Interviewer: This site on 2-methylcitrate dehydratase from Eubacteriales mixes greasy side chains with charged ones. How does a binder cover the former without stranding the latter away from water?

The target sequence is: MAAFLNSLYGHGAELDDGCRMAMGHVGVHVIPAVLALAEAEEKTQDEIMVAIAVGYETYIRISAAAQPGMIKRSFHSTGMAGGIACAASCAKLLGLDAEGIEDAMSLASTMSSGLLTYSESRQMIKPINPARAAETGVFAARLAQSGIKGPLNFLEGPNGWFHAVADSVNKQMISKEFGHLLIHDCYFKLYPSCRHTHCGIEAASNIHKKVNPDEINKVYLYLYPNAIKLAGQIKFPVEPDETKFSIHYSCAIALLYGEYGVDYMNPPLVNNAIRDMINKIELISDEEMEDREKGIRGTKIEVIMKDGKKVNDIVIVPKGDPENPLNDKDLWMKLKLCAKDIVSENIVEKLVIYISEFGGSKLLDSRTLYGSRTQ

The starting minibinder, 68 residues long, is: MSELTPEEFERFVQFLLELEESLRRNRASGGKAKPRETPYGIIAPLDREVNKVLRDFLRSQGFIALRR

Computed backbone of the complex, before any changes:
Amino acid sequence: MAAFLNSLYGHGAELDDGCRMAMGHVGVHVIPAVLALAEAEEKTQDEIMVAIAVGYETYIRISAAAQPGMIKRSFHSTGMAGGIACAASCAKLLGLDAEGIEDAMSLASTMSSGLLTYSESRQMIKPINPARAAETGVFAARLAQSGIKGPLNFLEGPNGWFHAVADSVNKQMISKEFGHLLIHDCYFKLYPSCRHTHCGIEAASNIHKKVNPDEINKVYLYLYPNAIKLAGQIKFPVEPDETKFSIHYSCAIALLYGEYGVDYMNPPLVNNAIRDMINKIELISDEEMEDREKGIRGTKIEVIMKDGKKVNDIVIVPKGDPENPLNDKDLWMKLKLCAKDIVSENIVEKLVIYISEFGGSKLLDSRTLYGSRTQ
Amino acid sequence: MSELTPEEFERFVQFLLELEESLRRNRASGGKAKPRETPYGIIAPLDREVNKVLRDFLRSQGFIALRR
Repeated sequence: MAAFLNSLYGHGAELDDGCRMAMGHVGVHVIPAVLALAEAEEKTQDEIMVAIAVGYETYIRISAAAQPGMIKRSFHSTGMAGGIACAASCAKLLGLDAEGIEDAMSLASTMSSGLLTYSESRQMIKPINPARAAETGVFAARLAQSGIKGPLNFLEGPNGWFHAVADSVNKQMISKEFGHLLIHDCYFKLYPSCRHTHCGIEAASNIHKKVNPDEINKVYLYLYPNAIKLAGQIKFPVEPDETKFSIHYSCAIALLYGEYGVDYMNPPLVNNAIRDMINKIELISDEEMEDREKGIRGTKIEVIMKDGKKVNDIVIVPKGDPENPLNDKDLWMKLKLCAKDIVSENIVEKLVIYISEFGGSKLLDSRTLYGSRTQ
Repeated sequence: MSELTPEEFERFVQFLLELEESLRRNRASGGKAKPRETPYGIIAPLDREVNKVLRDFLRSQGFIALRR
């Protein structure tokens, strides 16, 4: 199924969006599911945009209601709630009424899956969870379209989804005010790495603009304890997955080159300049760099130059978070970097324009969106 | 503690249904739609800023299409 494959590839890059309150990712399953079904059913661009919005609201509210309990039960939130959200999106796209949407969500809920066991091993199977969720959502919506009814009270019932996934839930999330769309509370990932590295990468990139990296003598990174635990244990990554959890590596790249992205992951770069910079980096624990309730996951960087001068910077909110959003230039650069060596820059520019003008009664142009397959 | 009543869940589903009308009204108003009172509550418009956010999410996921 195209929805499964596109979701699988999207999540594999670690660049997909997320929502802090939902503790999971949304676009990686909702968007592929909607686009695949819309292409098959010849749906308009407006219908696609509405269906995507439906999926984002559904996922965020349902997943957030079960957090953190769902994670504590070892469920992958993206997988477990994603199918229900994709079912709502796809049912709306098919033009089902309220009962049909409820049936699709109910049918998807009994097919929920996705465990966190991947987090304890090196098997690269995490992307299967959102891919299965996307496939499940399309399937459940088509079942509902055919007239199959789902169980009533599938969320709140004594054998319902909330009971199954968590000991304690905040059901208010479902009925939370509709005058604020929760899609606004999502973040974009600018860097293909653990979120705990992102403020450090940005701070290091800011230093790069201020100094000659060859004149750096010592670097101090002030990080909250959990950032050091999760991203401070690997100084010299040798595998692509290790780069995602090495703040030494990602900050060294940012200090030297003013950037960090997928080009530095597979394979990790290994040269004397990078090794020397990594050896100059010392991590310092600072509990004041984190305030989870305010969305603060900061890093302070202090650089000592060879002449003894100090240069510093601090970033407290990752770029791409709702409190520090990406601008158009940032999104364009993200797409360009992901497309590098795959398609020409001219093709990327056409894709950006197409998406920027997306909407109305036009049908989906799969050639522009997916690229030509005729060659 | 708080329970999800059938009426609250129905209101949520109706909110999802109303997003299409919000998009249509926003386009008819040239992007100037206001929050709309309904029997189900006040519902946010899919105004120009929401439409931009939706397009930005599509753009951020555009690399999915390129990896196919």

Designer: It approaches with two helices and the loop between them. All structures and binding changes here are computed predictions, not lab measurements.

Interviewer: What does Q61N, in the binder's second helix, do?

Designer: It ranks worse. Glutamine rests against target I31, while asparagine, one carbon shorter, only grazes target N6, Y9, G10 and R373. Contacts also change elsewhere, so the cause is uncertain.

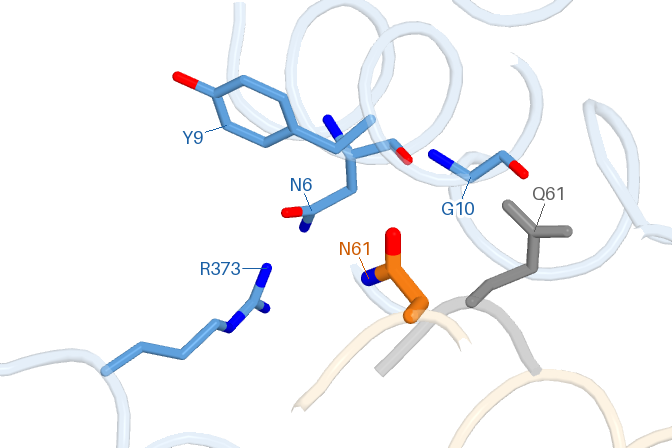
Q61N near target N6, Y9, G10 and R373, with the old binder overlaid on the new pose, the old side chain gray, the new orange and target residues blue. Throughout, dashed lines are the polar contacts of just the one model drawn; the text goes by what most predictions agree on, which may be fewer bonds.

Interviewer: And F12Q, in the first helix?

Designer: It is predicted to bind far worse. The phenylalanine ring lies against target T58, R61, I174 and F178. With glutamine, the binder has no reliable placement, probably because a polar amide cannot replace that broad nonpolar face.

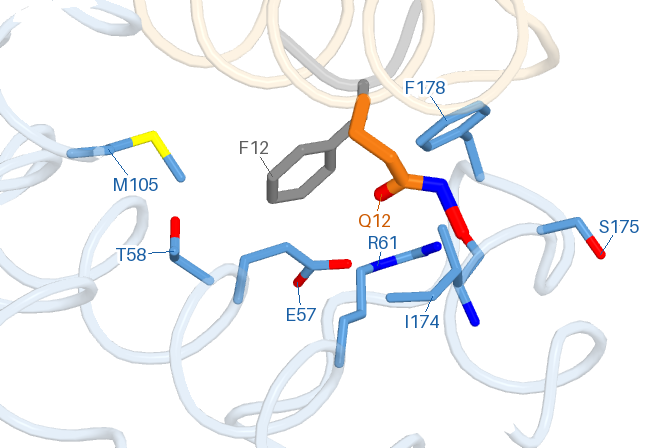
F12Q beside target T58, R61, I174 and F178.

Interviewer: What about L46V, in the connecting loop?

Designer: It ranks about the same. Leucine skims target V50 and L181, whereas valine settles against A53 and L181. Other contacts come and go, with no net benefit. The starting sequence remains the working design, on which the next variant is built.

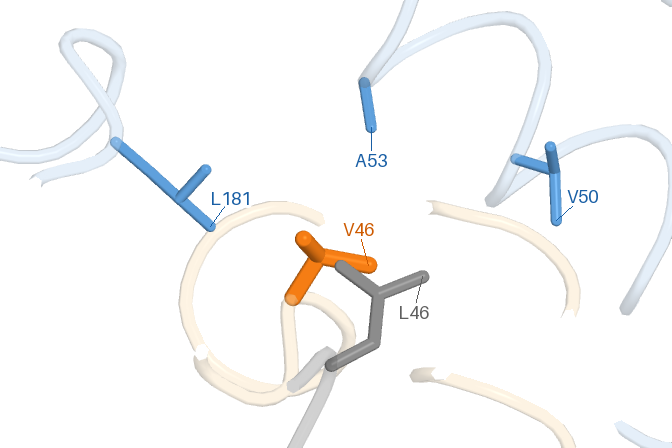
L46V with target V50, A53 and L181.

Interviewer: How does F12N fare?

Designer: The modelled interface deteriorates sharply, and no dependable pose remains. Asparagine removes the same ring from target T58, R61, I174 and F178. Amides of both lengths fail, suggesting a need for hydrophobic bulk.

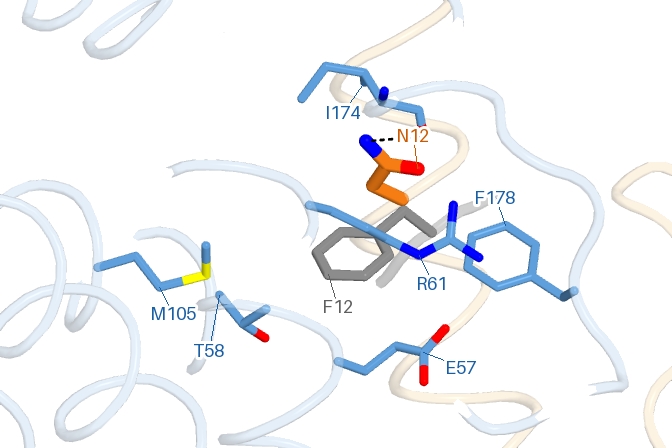
F12N among target T58, R61, I174 and F178.

Interviewer: What happens with R11Q+L19K+I42N?

Designer: That variant is far less likely to bind, by the model, and its placement is uncertain. Beforehand, binder R11 leans on target F178, binder L19 covers target A53 and V54, and the loop's I42 brushes target F178 and G179. Lysine's charge on a nonpolar patch is a plausible culprit, but the swaps are not separated.

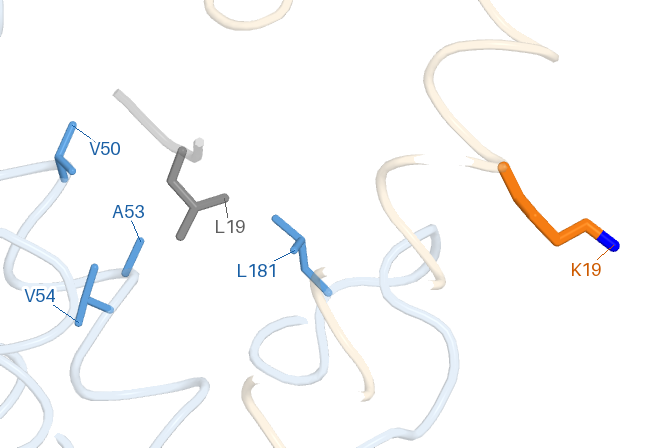
L19K, overlaid on the earlier pose, near target V50, A53, V54 and L181.

Interviewer: And L16I, in the first helix?

Designer: It ranks far worse. Leucine sits against target V54, and isoleucine leaves no convincing pose. The two are equally large and both greasy, so shape may matter: isoleucine branches next to the backbone, which can hinder packing and suits a helix less well.

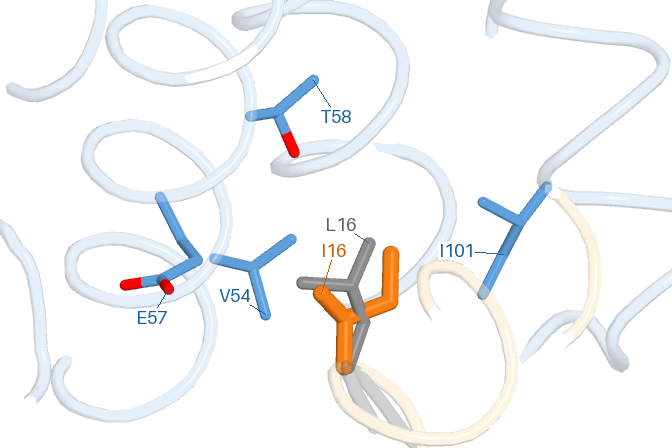
L16I beside target V54, E57, T58 and I101.

Interviewer: What about V13N, a turn away?

Designer: It is predicted to impair binding severely. Valine meets target A98 and I101, but the variant cannot be placed with confidence. Those target side chains offer an amide no hydrogen bonds, so burying it is probably costly.

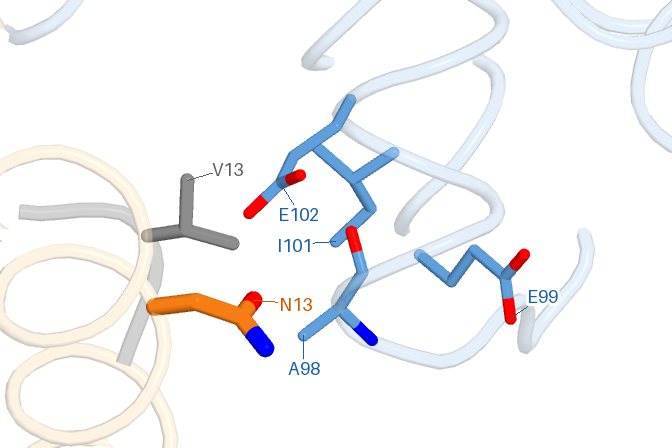
V13N, overlaid on the earlier pose, with target A98, E99, I101 and E102.

Interviewer: What does F57A do in the second helix?

Designer: It is predicted to bind better. Phenylalanine contacts target D17, Y56, I183 and F188, and alanine keeps only F188, while binder L66 gains a backbone hydrogen bond with target R373. The ring may have crowded this spot, though the contacts alone don't establish that. F57A enters the working design.

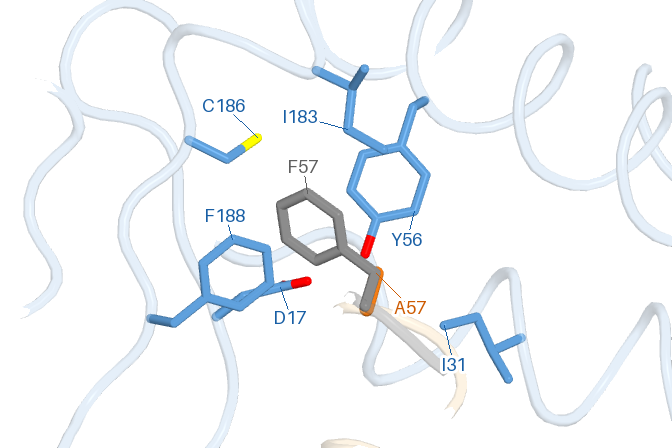
F57A among target D17, Y56, I183 and F188.

Interviewer: And R67L, near that helix's end?

Designer: Predicted binding is essentially unchanged. Arginine forms a salt bridge with target D263 and touches V262, C338 and I342. Leucine lies against target C338 and A339, and new packing by binder Q61 and A65 may offset the lost charge pair. The swap is not kept.

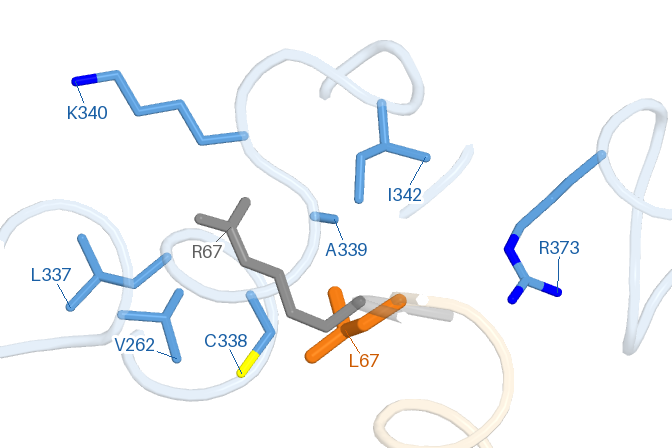
R67L near target V262, C338, A339 and I342.

Interviewer: How about L17H, in the first helix?

Designer: It ranks about level. Leucine contacts target K92, A98 and I101, while histidine hydrogen-bonds to K92 and meets D97 and A98. Polar bonding seems to compensate for lost greasy contact. The working design retains leucine.

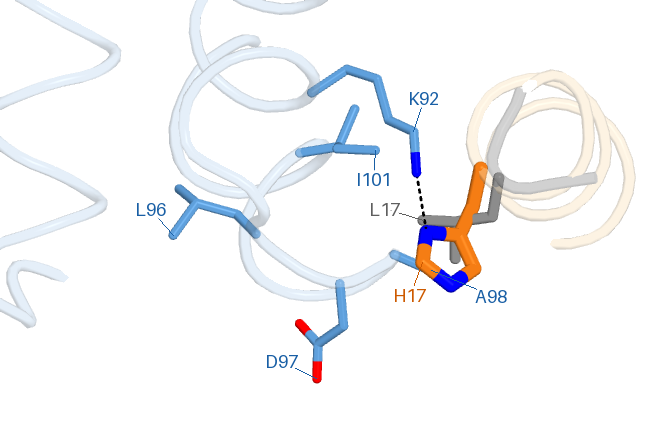
L17H with target K92, D97, A98 and I101.

Interviewer: What comes of R11I+A44T+R68K?

Designer: The modelled interface deteriorates. Binder position 11 only grazes target F178 either way, and the new lysine rests on target Y9. In the loop, A44 has a backbone-to-backbone hydrogen bond with target F178 and contact with L181; threonine loses both, bonding to the backbone of target G179 instead. That trade may be the cost, although no variant isolates it.

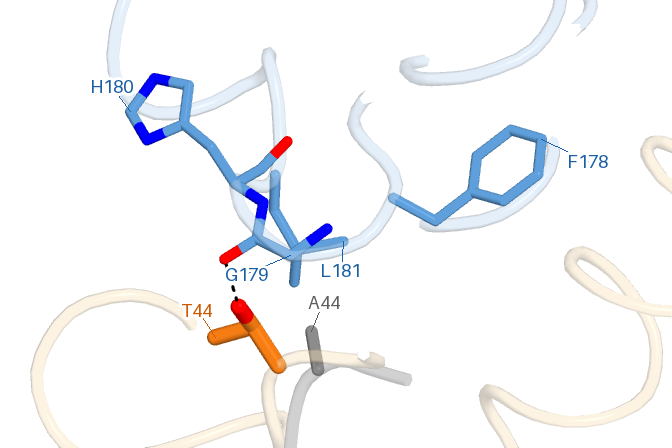
A44T beside target F178, G179, H180 and L181.

Interviewer: And F9V+L54K+L66D?

Designer: It is predicted to bind far worse, with no trustworthy pose. Binder F9 covers target E102, M105, F154 and L155, binder L54 covers target M49, I52 and A53, and binder L66 has its backbone bond with target R373. Shrinking a ring and charging two leucine positions could each hurt, so no one swap takes the blame.

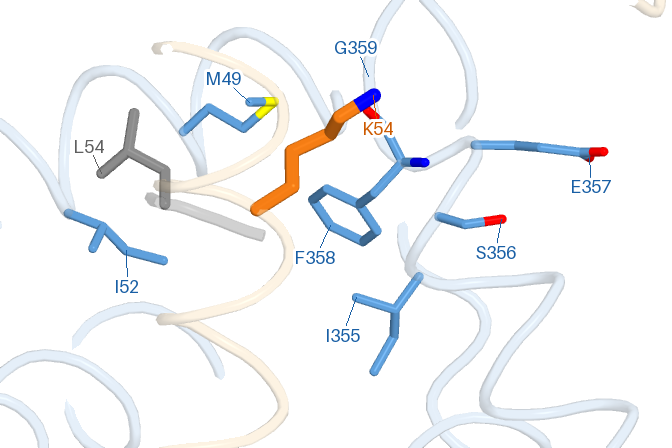
L54K, overlaid on the earlier pose, near target M49, I52, I355 and F358.

Interviewer: What does Q61V do?

Designer: It is less likely to bind, by the model. Glutamine's contact with target I31 goes, and valine hardly reaches target P32. Its branching near the backbone may also suit the helix poorly.

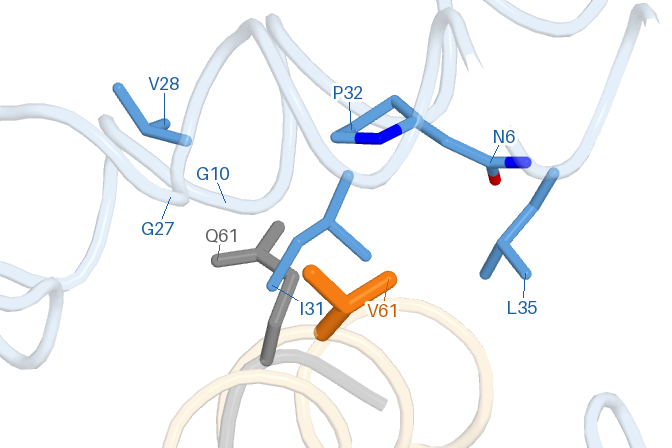
Q61V with target G27, V28, I31 and P32.

Interviewer: How does R67F compare?

Designer: The modelled interface holds about steady. The ring gives up the salt bridge to target D263 and only brushes C338 and I342, while binder Q61 gains contact with target G27 and V28. The bridge again looks dispensable, but the swap is not adopted.

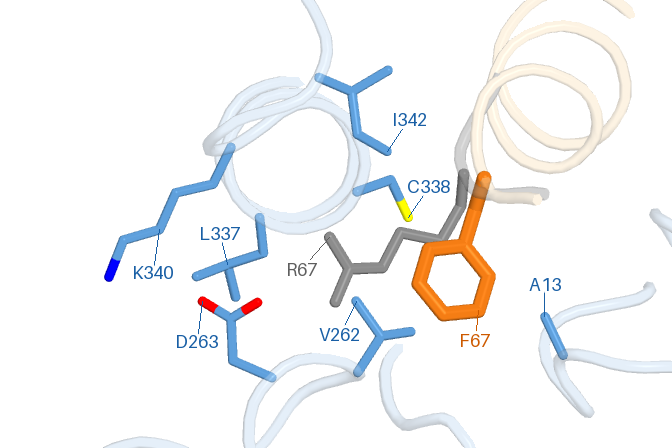
R67F near target V262, D263, C338 and I342.

Interviewer: And Q61S?

Designer: It ranks better and joins F57A in the working design. Serine leaves target I31 and finds no consistent partner, but the pose shifts. Binder L23 now meets target M49, binder V50 meets target I52, and binder R48 hydrogen-bonds to the backbone of target S356, while the bond to target R373 disappears. Since asparagine and valine rank worse, shortening alone is no explanation; perhaps only serine is small enough to permit this seating.

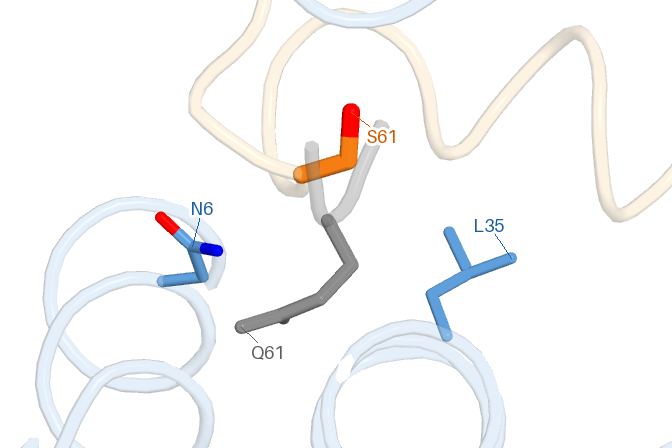
Q61S near target N6 and L35, with the old binder overlaid on the new pose.

Interviewer: What about V53I+F63W+R67L, all in the second helix?

Designer: The combination is predicted to improve binding and is kept. The pose shifts again. Binder position 53 retains target I183 and F188, exchanging I31 and Y56 for H184. Binder position 63 moves from target L369 and Y370 to L335, C338, A339 and I342, a nonpolar patch suited to tryptophan's broad ring.

Binder position 67 vacates part of that patch and loses its bridge to target D263, reaching target V343 and L351 and making a backbone hydrogen bond with Y370. The swaps may cooperate, but none earns individual credit, and R67L alone is neutral in the earlier background.

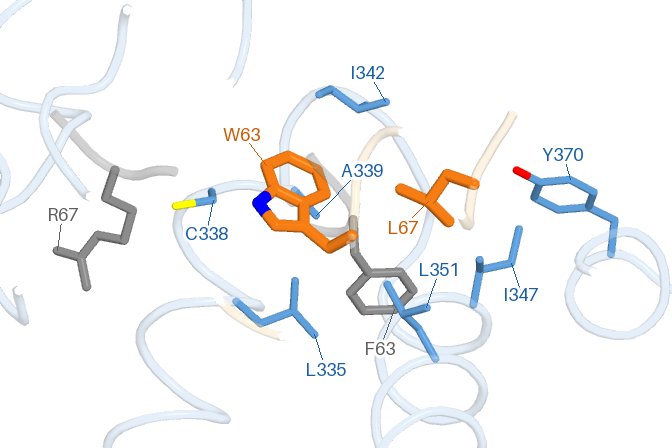
F63W+R67L near target L335, C338, I342, L351 and Y370, with the old binder overlaid on the new pose.

Interviewer: Which design ranks best overall?

Designer: The one carrying V53I+F57A+Q61S+F63W+R67L. It ranks far better than the start, and its interface is confidently predicted.

Its sequence is: MSELTPEEFERFVQFLLELEESLRRNRASGGKAKPRETPYGIIAPLDREVNKILRDALRSSGWIALLR

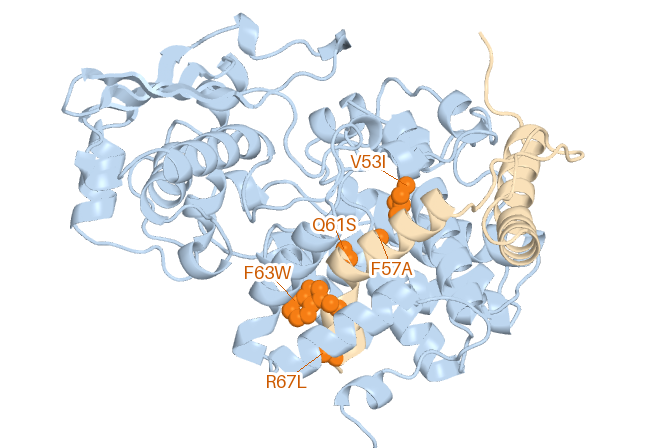
The whole final complex, with the target pale blue, the binder pale orange and side chains that differ from the start as orange spheres.

Interviewer: So what does this target want from a binder?

Designer: The predictions favor a closely fitted hydrophobic face on the binder's first helix: a ring at F12, nonpolar V13, and leucine's particular shape at L16. Binder F9, F15 and L19 extend that face, while E20 and R27 form salt bridges with target K92 and D46. In the loop, the favored design keeps A44, its backbone paired with target F178.

On the binder's second helix, they favor small side chains at 57 and 61 and, as a set, nonpolar I53, W63 and L67, alongside the existing L54 and L66. Binder positions 17, 46 and 67 tolerate some variety. The predictions argue against amides at 12 or 13, isoleucine at 16, asparagine or valine at 61 and, less certainly, charges in place of the leucines at 19, 54 and 66.